# Designing an antibody Fv against a Paenibacillus serine kinase

The target is a serine kinase from Paenibacillus, possibly just one domain of it: MVNHKVTVLNQMGLHTRPVKEIVKTAGGFRSEILIKRETKTANAKSFVSTIALGAARGTELLLTAEGEDEEQALREIVELFENKFGED

The starting Fv, numbered sequentially along each chain: VH: EVQLQQSGAELVRPGASVKLSCKASGYTVTYIEIHWVKQTPVHGLEWIGAINPLYDLTVYNQKFKGKATLTADISSTTAYMELRSLTSEDSAVYFCISFNVVTAIDYWGQGTTLTVSS VL: DIVMTQSPSSLAVSAGEKVTLSCKSSQSLLIEETKRNQLAWYQQKPGLSPTLLIYWGSNRFSGVPDRFTGSGSGTDFTLTITSVQAEDLAVYYCKQHEGFWTFGGGTKLEIK

Predicted starting complex, target first:
């Protein structure tokens, strides 16, 4: 299992478009990928779970990945956050 | 395999509230969301919302915010939907659905018929 | 919201005929990385709940007869029944889970 802390950097936060990007990217991996906001945890492969986090700009999140492709999975999801999902 | 047993038909008066239940048989499978859907002849199938009982996450269709409240009890493997301030527009068949976020396989409960009649 | 449009709204065919049902989405449902589409097909027989026929656009669920075939990708999807039988009398729905769930209006299949 690997983990990495990220911050939501894009102005609009985790609205529909960034969440779709996360879900599509996570869906390409065999690893379980979780996004934790405080006490709430979403499976990154689920649009409805991930959007339910309500993560606004500035929110700190813990990403975890566990599985045979966990390092690549985590790296690619982290990159989405760092690139602001192609926004701003 | 998940089997969902929903509570029985309800006949209620306008203005009341009702709480519908959806009991999963056997063990809770990881990666499961419980979704709720309304069916009427006029609008077909409408998604109400979902709950992830393991992580206590809920999300609603905006149309049903304020009407529906989703809860779950992990120890009894039962999900609930409360509908408040009932009107004749709430008369429908309501389904609960277990959706596996990894496989995209789902199972539907048998449905609960709600009749709101003055 | 992603709009799901099914056609025709109803049809009647004789047993043994081939039918094709259309479902179109207002946005692509394709995950390029896996080539999976976030689309399911359901059969709802009279008086019963919907049951899963096809997931990921083309995967037949366990126990579903192989005369049912899901095809298409992106925005255009088809459910084909190659030899319709009397027990196939139902309404068929498509649904997407790319975003907040939305269903098509359904296609009612009748057997003459």
């Amino acid at each position: 299992m690997v983990n990495h802390k990220v911050t939501v950097l894009n102005q609009m936060g985790l609205h529909t478009r960034p969440v779709k990007e996360i879900v599509k990217t996570a869906g390409g991996f065999r690893s379980e990928i979780l996004i934790k906001r405080e006490t709430k945890t979403a499976n990154a492969k689920s649009f409805v779970s991930t959007i339910a986090l309500g993560a606004a700009r500035g929110t700190e999140l813990l990403l975890t990945a566990e599985g045979e492709d966990e390092e690549q999975a985590l790296r690619e999801i982290v990159e989405l956050f760092e690139n602001k999902f192609g926004e701003d | 395999e998940v089997q969902l047993q929903q509570s029985g038909a309800e006949l209620v008066r306008p203005g009341a509230s009702v709480k519908l239940s959806c009991k999963a048989s056997g063990y809770t499978v990881t990666y499961i969301e419980i979704h709720w859907v309304k069916q009427t002849p006029v609008h077909g199938l409408e998604w109400i919302g979902a709950i992830n009982p393991l992580y206590d996450l809920t999300v609603y269709n905006q149309k049903f915010k304020g009407k529906a409240t989703l809860t779950a009890d992990i120890s009894s493997t039962t999900a609930y939907m409360e509908l408040r301030s009932l009107t004749s527009e709430d008369s429908a068949v309501y389904f609960c659905i277990s959706f596996n976020v990894v496989t995209a396989i789902d199972y539907w409960g048998q449905g609960t018929t709600l009749t709101v009649s003055s | 919201d992603i709009v799901m449009t099914q056609s025709p709204s109803s049809l009647a065919v004789s047993a043994g005929e081939k039918v094709t049902l259309s479902c179109k989405s207002s946005q692509s449902l394709l995950i390029e990385e896996t080539k999976r589409n976030q689309l399911a097909w359901y059969q709802q027989k009279p008086g019963l709940s919907p049951t899963l026929l096809i997931y990921w656009g083309s995967n037949r669920f366990s126990g579903v007869p192989d005369r049912f075939t899901g095809s298409g990708s992106g925005t255009d999807f088809t459910l084909t029944i190659t030899s319709v039988q009397a027990e196939d009398l139902a309404v068929y729905y498509c649904k997407q889970h790319e975003g907040f769930w939305t269903f098509g209006g359904g296609t009612k299949l009748e057997i003459k």

Nothing here was tested in a laboratory: all structures and binding outcomes are computed.

## 1. Light F100P

What happens when proline replaces this phenylalanine in CDR-L3? Predicted binding becomes much weaker, so the starting sequence remains the working design. Light F100 rests against target F47 and I51, two hydrophobic helix residues, while proline reaches only F47. Heavy E33 also loses its hydrogen bond to target S49. A few contacts form elsewhere, but they apparently cannot make up for the missing aromatic ring.

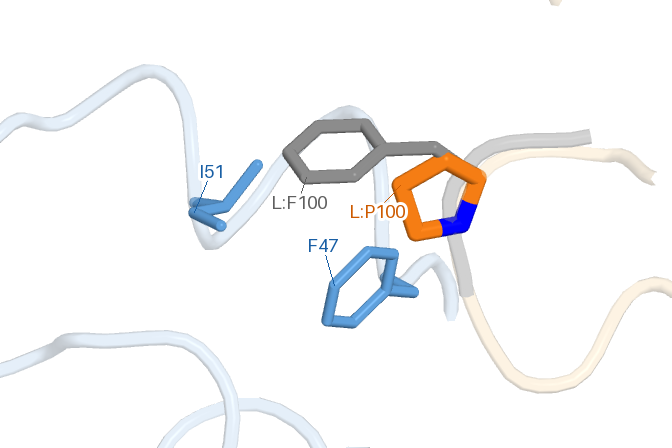
Light F100P near target F47 and I51, with the old side chain gray, the new one orange and target residues blue. The close-ups each come from a single predicted structure, whose polar contacts are dashed; the text goes by what most predictions agree on, which may be fewer bonds.

## 2. Light F100V

How does valine fare at the same position? This candidate is also predicted to bind much more weakly and is dropped. Valine only grazes target F47 and misses I51. The binder shifts, and heavy E33 again loses its bond to target S49. Both replacements are nonpolar but smaller than phenylalanine, suggesting that this patch needs reach as well as hydrophobicity.

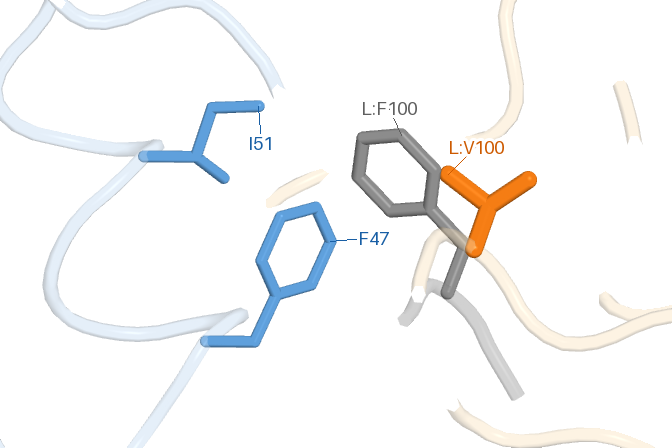
Light F100V beside target F47 and I51.

## 3. Heavy Y31G + light E98L

What follows from editing CDR-H1 and CDR-L3 together? Predicted binding weakens, and neither edit is kept. Heavy Y31 lies against target E32 and hydrogen-bonds to it, whereas glycine makes no lasting contact. Light E98 touches target K20 and forms a salt bridge with K24. Leucine cannot pair with a charge, and in a different pose it meets target T41 and makes a backbone hydrogen bond to S49. This candidate alone cannot separate the two effects.

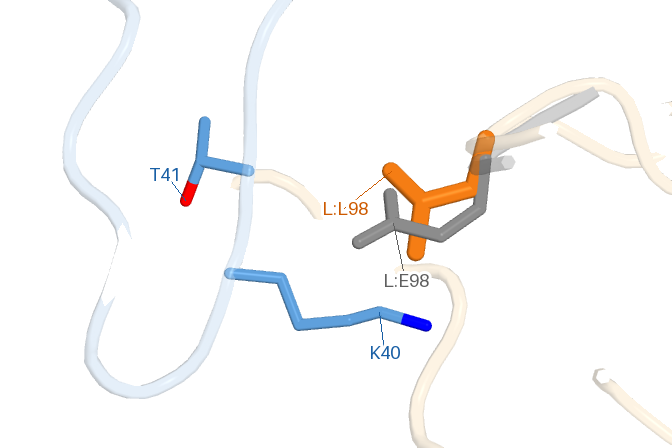
Light E98L with target K40 and T41, the old binder overlaid on the new pose.

## 4. Light E98L

What does the leucine do on its own? It weakens predicted binding, leaving the working design unchanged. The binder again adopts a different pose, with light L98 contacting target T41 and S49 instead of K20 and K24. This edit is therefore sufficient for a loss even with heavy Y31 present. The salt bridge probably helps set the binder's orientation.

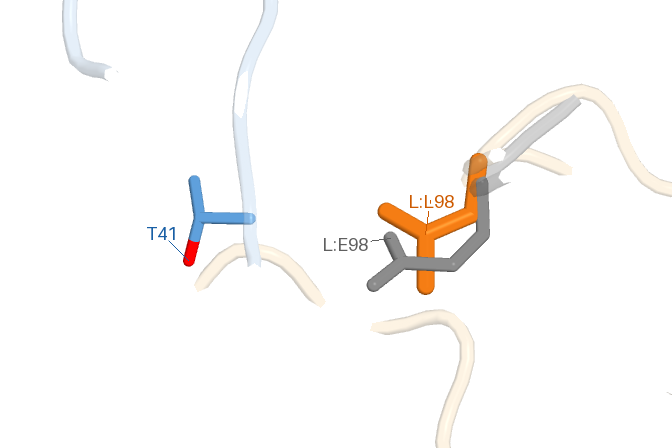
Light E98L near target T41, with the old binder superimposed on the new pose.

## 5. Light E98Y

How does a tyrosine compare with the glutamate? Weaker predicted binding rules it out. Light Y98 leans on target K40 and T41 and hydrogen-bonds to the T41 backbone, while heavy H35 loses touch with target V48. A neutral polar group evidently does not replace the acid's attraction to target K20 and K24.

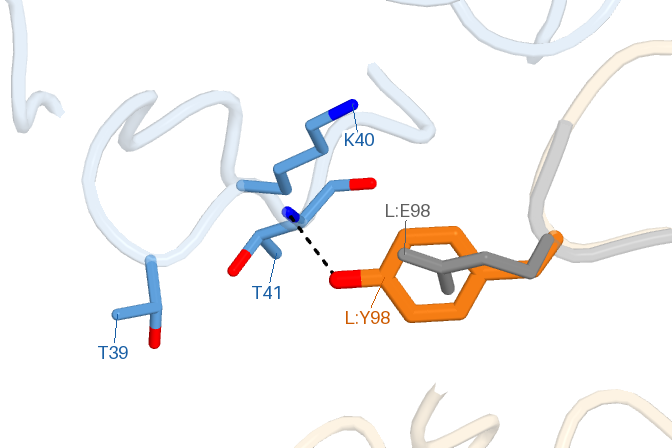
Light E98Y alongside target T39, K40 and T41, the old binder overlaid on the new pose.

## 6. Light S28Y + light E98L

What if the leucine comes with a tyrosine in CDR-L1? The pair is predicted to bind more weakly than the working design and is set aside. Light S28 only brushes target K24, and the tyrosine finds no consistent partner. In another altered pose, light L98 gives up target K20 and K24 for faint contact with T41 and S49. Since the leucine alone already weakens the prediction, the tyrosine's own effect is unclear.

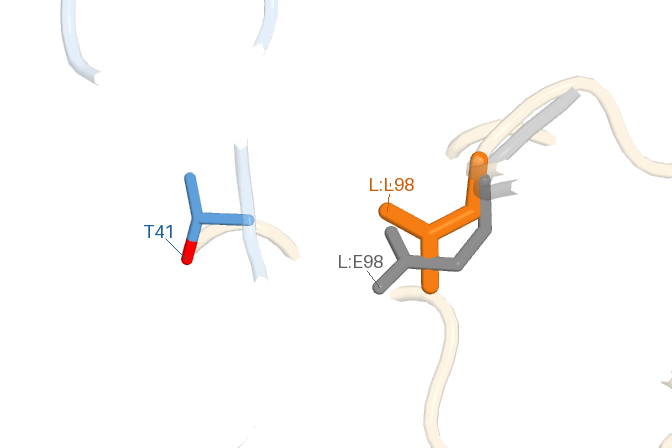
Light E98L and target T41, with the old binder placed on the new pose.

## 7. Light E98K

What does reversing this charge do? Predicted binding is much weaker, and the glutamate stays. Light K98 leaves target K20 and K24 and lies against K40. As the binder shifts, heavy E33 loses its hydrogen bond to target S49, and heavy Y55 loses target T41. Repulsion from K20 and K24 would explain why lysine does more harm than leucine or tyrosine.

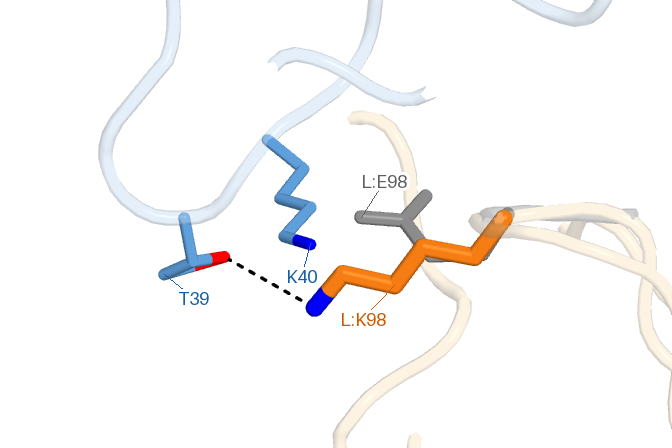
Light E98K near target T39 and K40, the old binder superimposed on the new pose.

## 8. Heavy I34M

What comes of exchanging isoleucine for methionine in CDR-H1? Predicted binding is stronger, and this candidate becomes the working design. Neither side chain makes sustained contact with the target. Elsewhere, heavy D56 gains a backbone hydrogen bond to target K40, and light I31 meets target G27. This position usually faces the antibody's core, so methionine may adjust how the loops sit, though the contacts do not establish a cause.

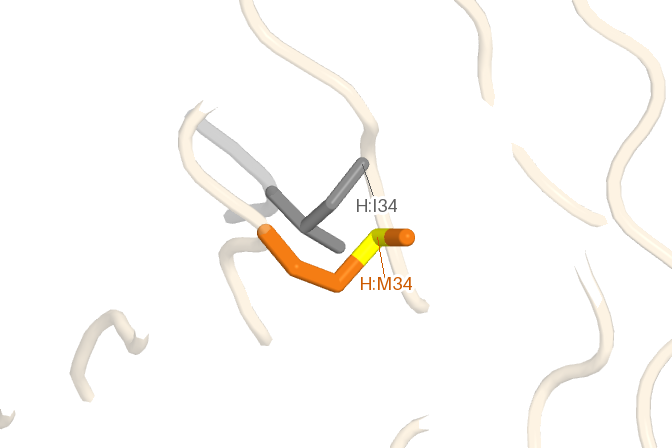
Heavy I34M, with no target residue near enough to draw.

## 9. Light E98A + light G99D

What happens if the CDR-L3 acid moves one position along? The result is much weaker predicted binding, so both edits are discarded. Light G99 only skims target K20, F47 and V48, whereas aspartate forms a salt bridge with K20. Alanine, however, gives up the bridge from light E98 to target K24, and heavy Y31 parts from target E32. The lost bridge, the lost flexibility of glycine or both could be responsible.

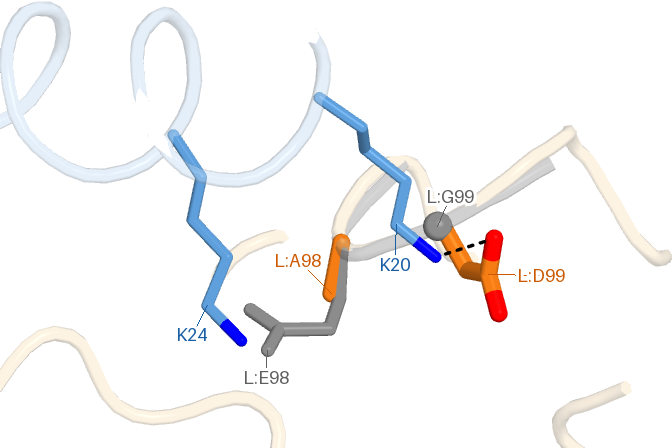
Light E98A + light G99D with target K20 and K24, the old binder overlaid on the new pose.

## 10. Heavy N52D

How does turning this CDR-H2 amide into an acid affect the design? It strengthens predicted binding and joins heavy I34M in the working design. Asparagine has no regular target partner, but aspartate sits against target S49 and hydrogen-bonds to it. A carboxylate is a good acceptor for a serine hydroxyl, which plausibly explains the gain. Heavy A50 and V59 also pick up target V48 and I51, respectively, while heavy H35 releases V48 and heavy Y31 moves from target E32 to N43.

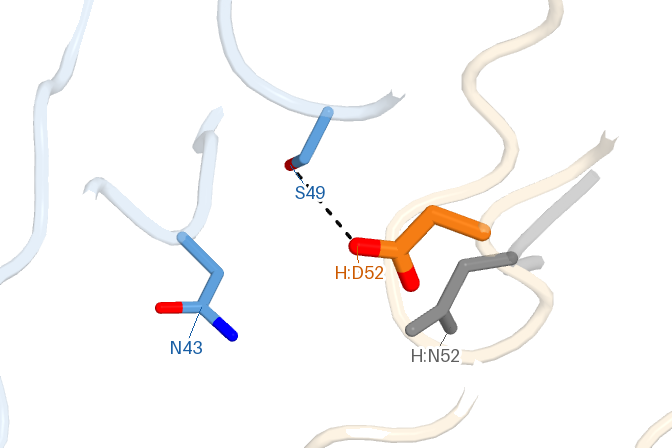
Heavy N52D beside target N43 and S49, with the old binder superimposed on the new pose.

## 11. Heavy I32T

What is the effect of a smaller, polar residue here in CDR-H1? Predicted binding turns much weaker, so isoleucine is retained. Neither residue holds a contact with the target, and the contacts offer no explanation. One possibility is that isoleucine supports the loop's shape through internal packing that threonine cannot supply.

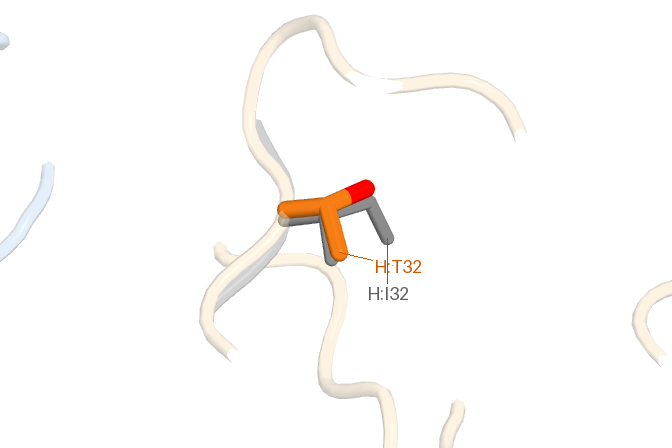
Heavy I32T, with no target residue within drawing range.

## 12. Heavy Y31R + heavy L57F

How do an arginine in CDR-H1 and a phenylalanine in CDR-H2 fare together? Their predicted binding is much weaker, and neither goes forward. Arginine loses the contact heavy Y31 makes with target N43. Heavy L57 fits against target A42, S49 and A52; phenylalanine adds K40 and T41 but leaves S49. Heavy D52 also loses its hydrogen bond to S49, and heavy E33 and A50 lose target V48. The ring may disturb this close fit, but neither edit is tested alone.

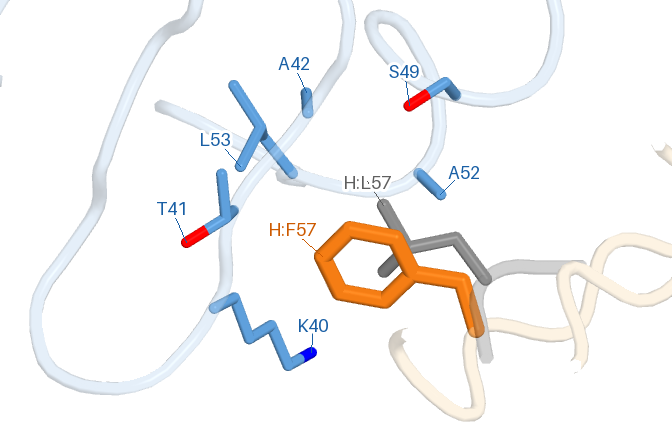
Heavy L57F among target K40, T41, A42, S49, A52 and L53.

## 13. Heavy V101I

What difference does one extra carbon make in CDR-H3? Predicted binding is much weaker, and valine stays. Heavy V101 touches target loop residues K45 and S46. Isoleucine keeps both and adds N43, while heavy Y31 loses its own contact with N43. The two binder residues may compete for space, although such a small exchange does not readily explain so large a loss.

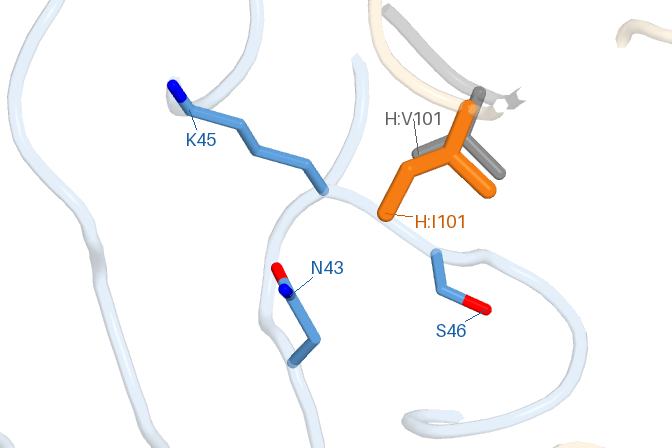
Heavy V101I next to target N43, K45 and S46.

## 14. Heavy Y31H + heavy D106S

What do a histidine in CDR-H1 and a serine in CDR-H3 bring? Together they give stronger predicted binding, and both enter the working design. Where tyrosine simply rests on target N43, histidine hydrogen-bonds to both E32 and N43. Its compact ring, able to donate and accept hydrogen bonds, seems suited to these polar strand residues. Heavy position 106 has no persistent target contact before or after, but an indirect effect is possible, so the gain belongs to the pair.

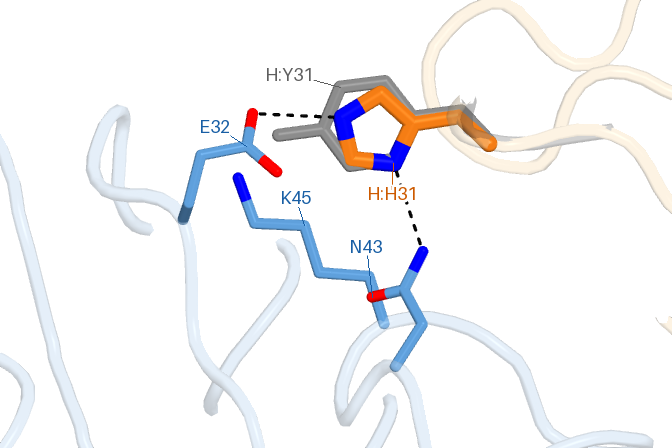
Heavy Y31H with target E32, N43 and K45.

## 15. Heavy V101E

How does an acid perform at this CDR-H3 position? The candidate is predicted to bind more weakly and is not kept. Glutamate leaves target K45 and S46, forms a salt bridge with K20 and touches V23 and F47. Meanwhile, light E98 loses its bridge to target K20, and light I31 loses target K24. The new bridge thus appears to displace an existing one, and further heavy-chain contacts do not compensate.

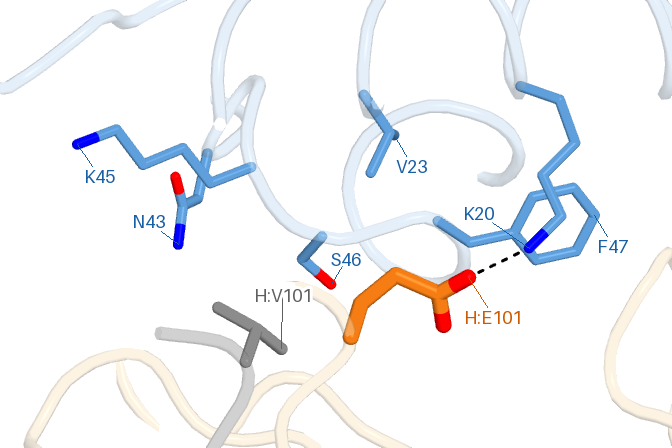
Heavy V101E amid target K20, V23, N43, K45, S46 and F47.

## 16. Heavy D52E

What happens when this CDR-H2 acid is lengthened? Much weaker predicted binding follows, so aspartate remains. Glutamate still hydrogen-bonds to target S49 but no longer nestles against it. Heavy A50, Y55 and V59 lose target V48, L34 and I51, respectively, although heavy H35 and W47 pick up V48. With asparagine also inferior to aspartate, the site seems to require both a negative charge and a short side chain.

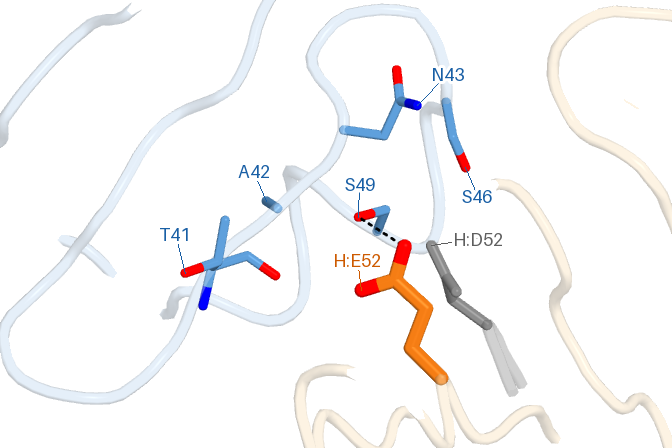
Heavy D52E near target T41, A42, N43, S46 and S49.

## 17. Heavy L57R + heavy V101P

What results from an arginine in CDR-H2 and a proline in CDR-H3? The combination makes predicted binding much weaker and is dropped. Arginine keeps leucine's contacts with target S49 and A52, but loses A42 and brings a positive charge close to K40. Proline keeps valine's contact with target S46 but loses K45. Heavy Y55 also separates from target L34. Charge repulsion and a stiffened loop are both plausible causes, and their shares cannot be separated.

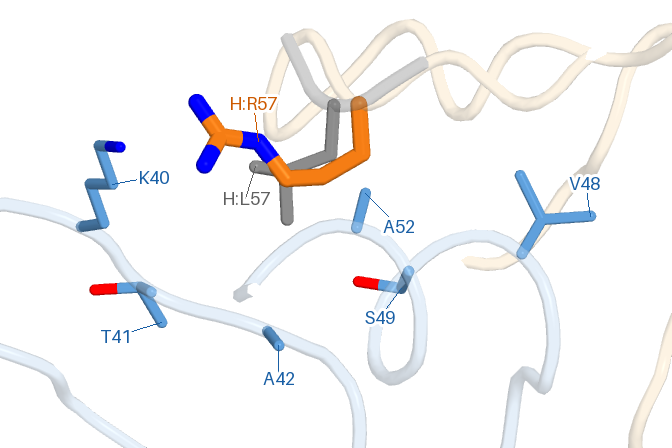
Heavy L57R among target K40, T41, A42, V48, S49 and A52.

## What the predictions favor

The best design is candidate 14, carrying heavy Y31H + I34M + N52D + D106S with the light chain unchanged. Its modelled interface is confident, and its predicted binding is much stronger than that of the starting design.

Its sequence is: VH: EVQLQQSGAELVRPGASVKLSCKASGYTVTHIEMHWVKQTPVHGLEWIGAIDPLYDLTVYNQKFKGKATLTADISSTTAYMELRSLTSEDSAVYFCISFNVVTAISYWGQGTTLTVSS VL: DIVMTQSPSSLAVSAGEKVTLSCKSSQSLLIEETKRNQLAWYQQKPGLSPTLLIYWGSNRFSGVPDRFTGSGSGTDFTLTITSVQAEDLAVYYCKQHEGFWTFGGGTKLEIK

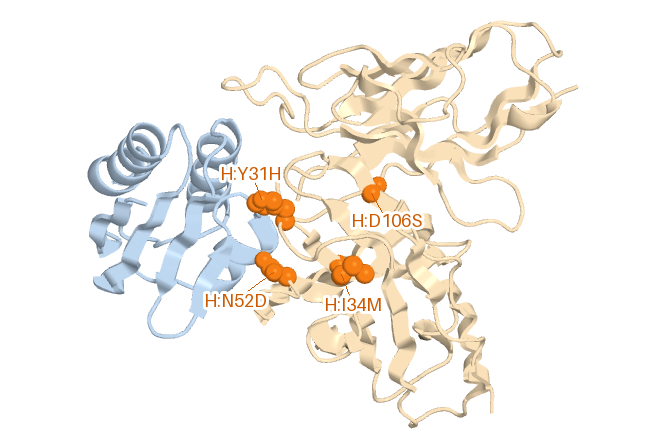
The whole final complex, with the target pale blue, the binder pale orange and the side chains that differ from the start as orange spheres.

On the light chain, the predictions favor a large aromatic residue at 100 against target F47, and glutamate at 98 to pair with target K20 and K24.

On the heavy chain, they favor aspartate at 52 for target S49 and the existing glutamate at 33 for target S46. Histidine at 31 suits target E32 and N43, though it is tested only alongside serine at heavy 106. Modest nonpolar side chains supply much of the remaining fit: heavy A50 and V59 against target V48, V59 also against I51, L57 against A42, S49 and A52, and V101 against K45 and S46. Heavy Y55 covers target L34 and T41. Away from direct contact, isoleucine at heavy 32 and methionine at heavy 34 are preferred.

The predictions argue against shrinking light F100, neutralizing or reversing light E98, lengthening heavy D52, and replacing heavy V101 with a larger or acidic residue. Bulk or positive charge at heavy 57 also looks unfavorable, although that evidence comes only from paired edits. A new salt bridge or extra contact is not enough here when it comes at the expense of the existing fit around target K20, K24 and S49.